The starting design was a 120-residue nanobody (VHH) against the regulator of ribonuclease activity homolog from Cloacibacillus evryensis. Every complex described here was modelled, so the structures and binding outcomes are predictions rather than measurements.

Target sequence: MTHPKISPELIARAAALSTPELCDGMEPFRAMHYEIKPLVGDRVVGQAFTADLPMGSSKLAARMIDEAGAGDILVLAGRGDCRGSLWGDYKSLCASLKKIGGVVIDGALRDIAGCREIGLPVFARAVVCGAVKKSDYGALGVTVSCGGVSVRPGDLIAGDANGVVVLPYEEEELAKILDRAEKKKAAQEEKERKLLSAEI

Starting nanobody: QVQLQESGGGSVQAGGSLRLSCVASGSSLSKYDVDWYRQAPGKQRELVAGIFRGGITHYGDFVKGRFTISRDNAKNTVYLQMDSLKPEDTAVYYCAADPPPRIAGEFYYWGHGTQVTVSS

Residues are numbered sequentially along each chain, without an antibody numbering scheme.

In the nanobody's CDR2, Phe52 lay against a largely hydrophobic helical patch formed by target Leu93, Ser96, Leu97 and Ile118, with Arg53, Gly55, Ile56 and His58 making contacts around it. CDR3 stretched from the target loop carrying Lys99 to the helix running through Pro8 and Ala15. From CDR1, Asp35 formed a salt bridge with target Lys99.

## Round 1: P100L/R102Y

With P100L/R102Y in CDR3, predicted affinity fell far below that of the starting design. Binder Pro100 had no steady contact, but Arg102 lay against target Lys99 and hydrogen-bonded to the backbone of Lys99 and Ile100. Losing those bonds may have mattered, though the variant could not be placed reliably and neither mutation was isolated.

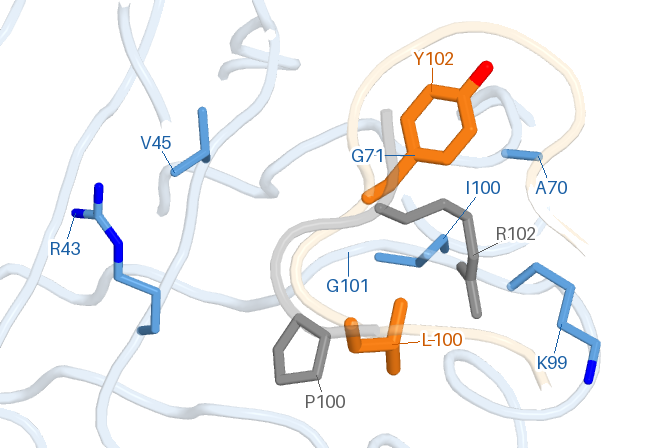
P100L/R102Y near target Arg43, Val45 and Lys99 to Gly101, with old side chains in gray, new ones in orange and target residues in blue. Dashes in these pictures mark polar contacts in a single prediction; some don't hold up in repeat predictions, and the text doesn't count them.

## Round 2: R102Y/A104P

R102Y/A104P was expected to make a much weaker binder than the starting design. It removed the same arginine and put a rigid proline in place of binder Ala104, which had touched target Pro8. No dependable pose emerged to show which change was responsible.

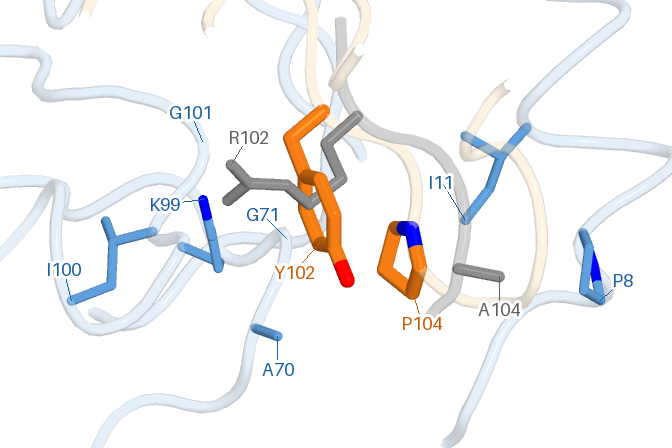
R102Y/A104P beside target Pro8, Ile11 and Lys99 to Gly101.

## Round 3: H58F/F107N

The predicted effect of H58F/F107N was strongly negative. In CDR2, His58 had rested on target Leu97, while Phe107 in CDR3 had no stable partner. Phenylalanine could in principle suit a leucine neighbor, so the old contacts do not readily explain why the variant lacked a reliable pose.

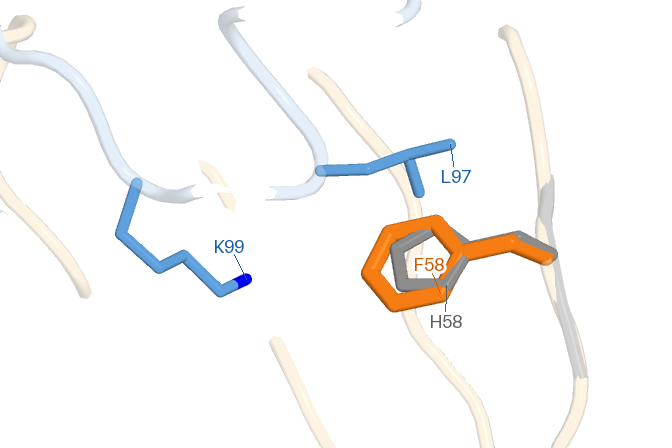
H58F with target Leu97 and Lys99, the variant overlaid on the earlier pose.

## Round 4: R102K

R102K alone lowered predicted affinity sharply, leaving the binder's placement uncertain. Lysine kept the positive charge close to target Lys99 but gave up arginine's flat, branched guanidinium group. It may therefore have retained the repulsion while losing the packing and backbone hydrogen bonds that offset it.

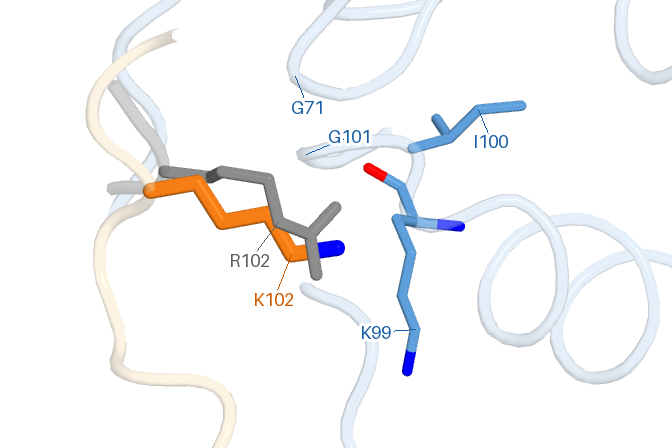
R102K next to target Gly71, Lys99, Ile100 and Gly101.

## Round 5: R53S/G55L

The CDR2 pair R53S/G55L had a large negative predicted effect. Binder Arg53 had leaned on target Gly119, and Gly55 had shared a backbone hydrogen bond with target Glu117. Serine has less reach than arginine and leucine permits fewer backbone shapes than glycine, either of which could explain the absence of a convincing pose.

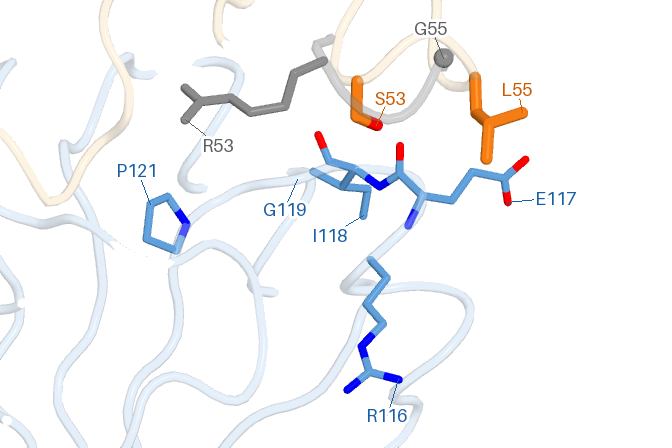
R53S/G55L superimposed on the earlier pose, with target Arg116 to Gly119 and Pro121.

## Round 6: F52S/G54K

Predicted affinity dropped steeply with F52S/G54K, and the starting design remained the running best. Serine removed the ring that covered target Leu93, Ser96, Leu97 and Ile118, while lysine added bulk and charge where binder Gly54 had only grazed target Arg116, Glu117 and Ile118. Both are plausible costs, but there was no trustworthy pose to distinguish them.

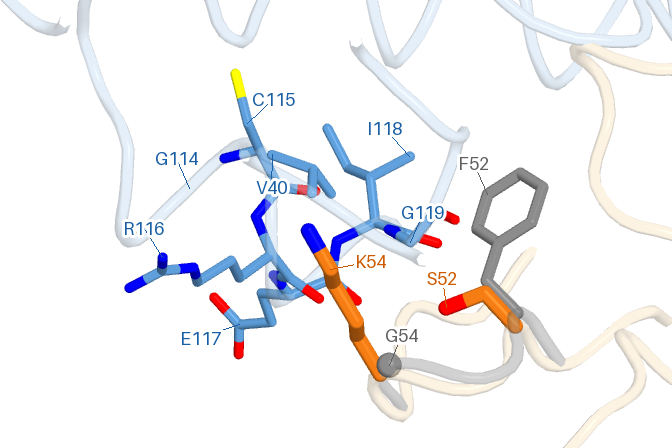
F52S/G54K laid onto the earlier pose, near target Val40 and Gly114 to Gly119.

## Round 7: P99K/P100L

The P99K/P100L variant was expected to be a stronger binder and became the running best. Neither CDR3 position held a steady target contact before or after. Elsewhere, binder Arg102 gained packing against target Gly101, while Ile56 lost its packing against target Glu117 and Ile118. Replacing adjacent prolines may have let the loop settle more favorably, an indirect benefit that cannot be assigned to either mutation.

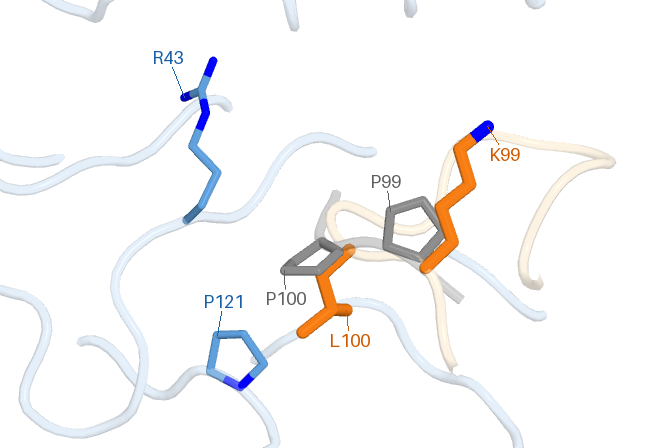
P99K/P100L with target Arg43 and Pro121.

## Round 8: R53Y

Added to the new running best, R53Y caused a large fall in predicted affinity. A rigid, neutral ring replaced the flexible CDR2 arginine that had met target Gly119, and no reliable pose resulted. Glycine offers mainly backbone to pack against, which arginine may follow more easily.

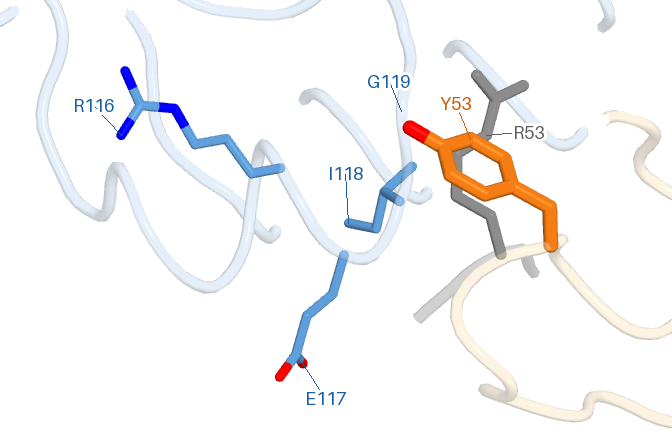
R53Y alongside target Arg116, Glu117, Ile118 and Gly119.

## Round 9: R53W

R53W was also expected to bind far more weakly. With a still larger ring in place of the arginine beside target Gly119, the binder again had no well-defined position. Together with the tyrosine result, this suggests that aromatic bulk cannot stand in for arginine's flexibility or charge here.

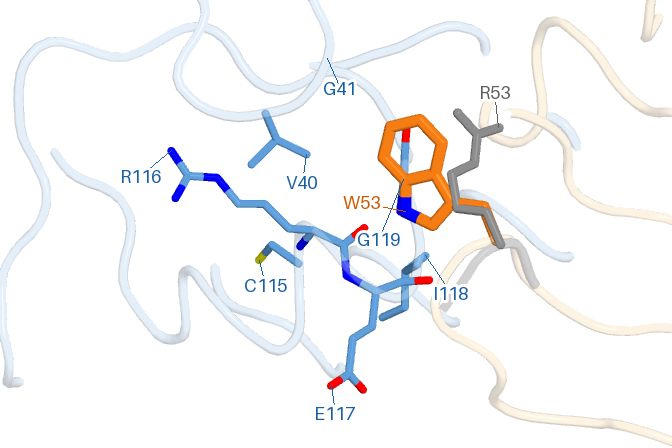
R53W overlaid on the earlier pose, with target Val40, Gly41 and Cys115 to Gly119.

## Round 10: F107Y

The predicted effect of F107Y was negative. In the running best, binder Phe107 now lay against target Ala70, Gly71 and Lys99. Tyrosine kept Ala70 and Lys99 but lost Gly71, and binder Arg102 no longer packed against target Gly101. The added hydroxyl gained no hydrogen bond to the target and may have shifted the ring.

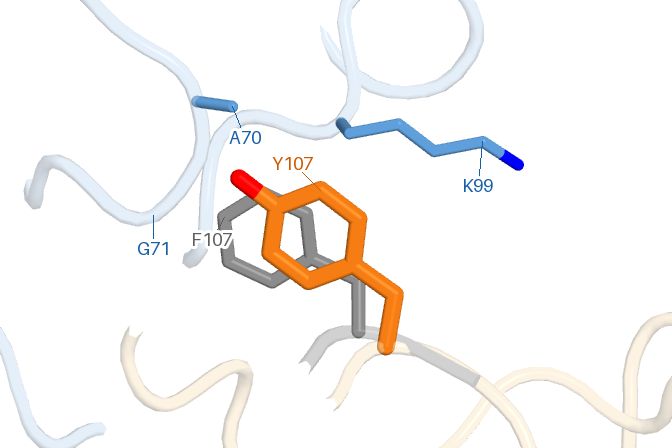
F107Y against target Ala70, Gly71 and Lys99.

## Round 11: F52G

F52G sent predicted affinity far down. It deleted the CDR2 side chain spanning target Leu93, Ser96, Leu97 and Ile118, and the complex could no longer be modelled with confidence. This single mutation supports the idea that the patch needs hydrophobic cover, although glycine may also have loosened the binder's backbone.

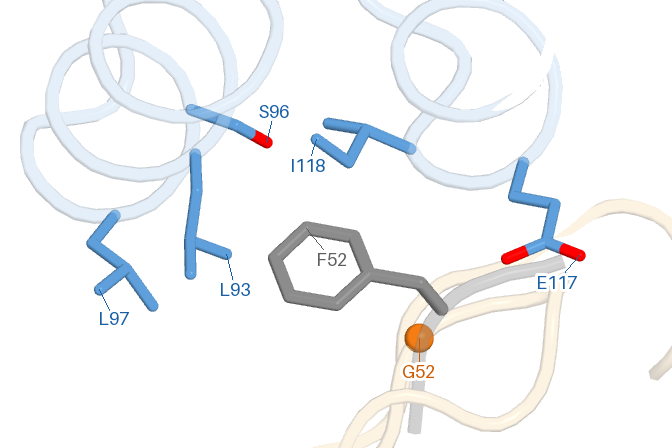
F52G facing target Leu93, Ser96, Leu97, Glu117 and Ile118.

## Round 12: P101K

P101K had a strongly negative predicted effect. Unlike the prolines replaced in round 7, binder Pro101 touched the target directly, at Arg43 and Val45. The variant had no settled pose, perhaps because lysine sacrificed a compact nonpolar ring and brought a positive charge toward Arg43.

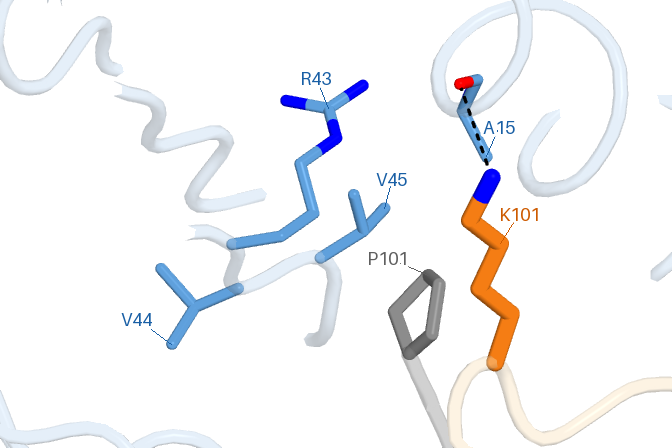
P101K near target Ala15, Arg43, Val44 and Val45.

## Round 13: R102Y/F107W

Predicted affinity rose with R102Y/F107W, and both mutations joined P99K/P100L in the running best. Binder Tyr102 packed against target Gly71, Lys99, Ile100 and Gly101, giving up arginine's hydrogen bond to the Ile100 backbone but removing the like charge beside Lys99. Trp107 kept the contacts with target Ala70, Gly71 and Lys99. Nearby, binder Leu100 reached target Gly101, and Ile103 gained target Ala12 and Val45.

Charge relief and broader packing could explain the gain. Since R102Y had fared badly in rounds 1 and 2, its value probably depended on Trp107, the altered loop at positions 99 and 100, or both.

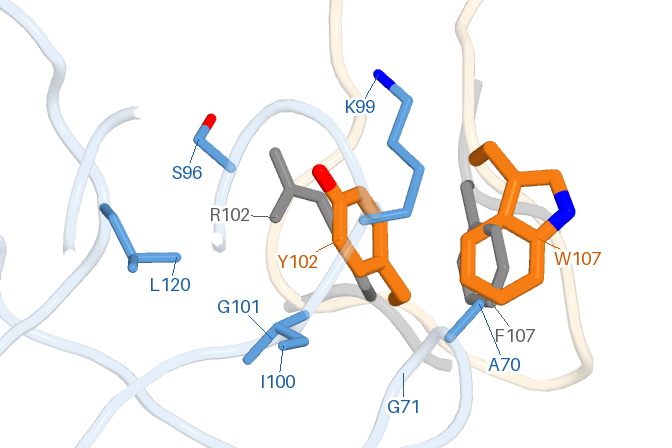
R102Y/F107W among target Ala70, Gly71 and Lys99 to Gly101.

## Round 14: I103Y/Y108V

I103Y/Y108V was expected to yield a much weaker binder. In CDR3, Ile103 had sat among target Ile11, Ala12, Ala15 and Val45, while Tyr108 by now packed against target Lys99 and hydrogen-bonded to it. Tyrosine may be too large or polar for the first site, and valine's side chain cannot supply the hydrogen bond at the second. No credible pose was obtained, and neither mutation was tried alone.

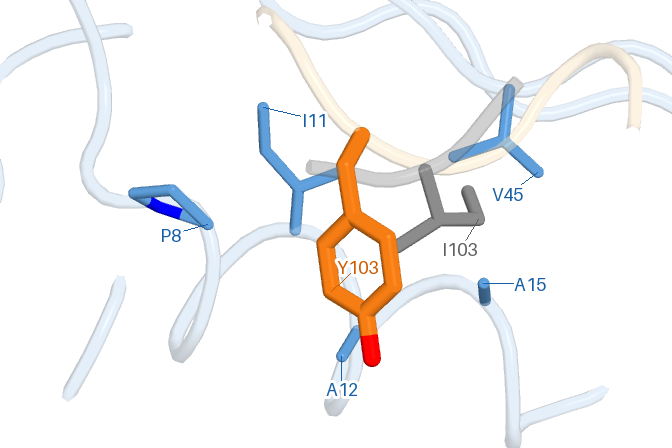
I103Y with target Pro8, Ile11, Ala12, Ala15 and Val45.

## Round 15: D35E

With D35E in CDR1, predicted affinity fell sharply. Glutamate preserved the salt bridge to target Lys99, and the only contact lost was between binder Ile103 and target Val45. The longer side chain may have nudged the binder out of position, but the contacts do not account for so large a drop.

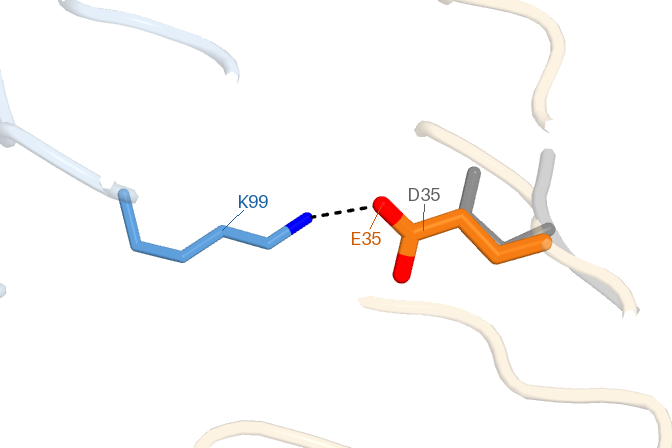
D35E opposite target Lys99.

## Round 16: A104P

The predicted effect of A104P was positive, and it was carried into the running best. Binder Pro104 met target Ile11 where alanine had met Pro8, and binder Ile103 took up the Pro8 contact. Packing was lost between binder Leu100 and target Gly101, Ile103 and target Val45, and Trp107 and target Lys99. The gain may thus reflect a stiffer, well-shaped CDR3 rather than more contact. The same mutation had been part of the poor pairing in round 2, so the surrounding loop probably mattered.

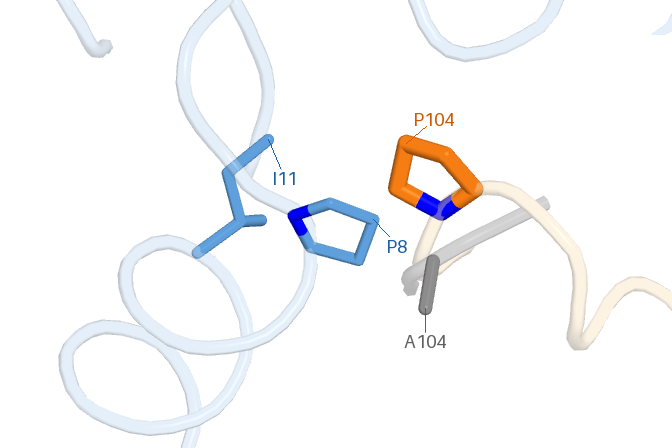
A104P beside target Pro8 and Ile11.

## Round 17: I56L/Y102F

I56L/Y102F lowered predicted affinity greatly and was not kept. Binder Phe102 touched target Ala70 and Gly71, losing tyrosine's contacts with Lys99, Ile100 and Gly101. In CDR2, where Ile56 had only brushed target Leu93 and Ile118, Leu56 packed against Glu117 and Ile118 and made a backbone hydrogen bond to Glu117.

The backbone bonds of binder Gly54 and Gly55 rearranged and Asp98 gained packing against target Lys99, but His58 lost target Leu97 and Pro101 lost target Arg43. Either the missing hydroxyl or the reshaped CDR2 could have driven this shift.

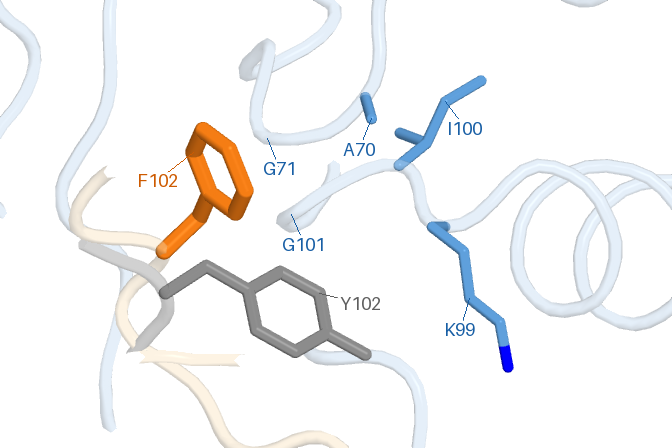
Y102F with target Ala70, Gly71 and Lys99 to Gly101.

## The final design

The best design overall came from round 16 and carried P99K/P100L/R102Y/A104P/F107W. It was expected to be a far stronger binder than the start, and its interface was modelled with confidence.

Final sequence: QVQLQESGGGSVQAGGSLRLSCVASGSSLSKYDVDWYRQAPGKQRELVAGIFRGGITHYGDFVKGRFTISRDNAKNTVYLQMDSLKPEDTAVYYCAADKLPYIPGEWYYWGHGTQVTVSS

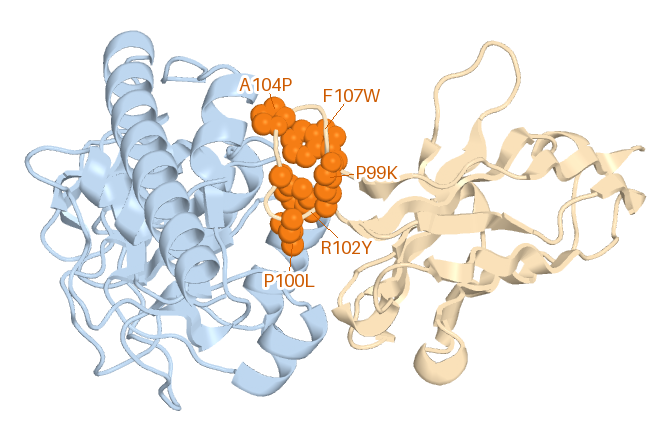
The whole final complex, with the target in pale blue, the binder in pale orange and side chains that differ from the start as orange spheres.

## What the target wants

The predictions favor a binder that surrounds target Lys99 with acidic and aromatic side chains: salt bridges from Asp35 and Asp98, a hydrogen bond from Tyr108 and packing from Tyr102, with Trp107 alongside on target Ala70 and Gly71. Tyr102 was favored only in company with Trp107 and P99K/P100L, so these are best kept together.

On either side, the models favor nonpolar cover. Binder Phe52 supplies a ring for target Leu93, Leu97 and Ile118, supported by His58 on Leu97, a flexible Arg53 on target Gly119 and a Gly54 backbone bond to target Glu117. In CDR3, compact Pro101 suits target Arg43 and Val45, while Ile103 and Pro104 suit the helix around target Ile11.

The predictions argue against stripping the ring from binder position 52, aromatics at 53, lysine at 101 or 102, and even the conservative D35E and F107Y. The other unfavorable substitutions, including I103Y, Y108V and Y102F, appeared only in pairs, so their individual effects remain unknown.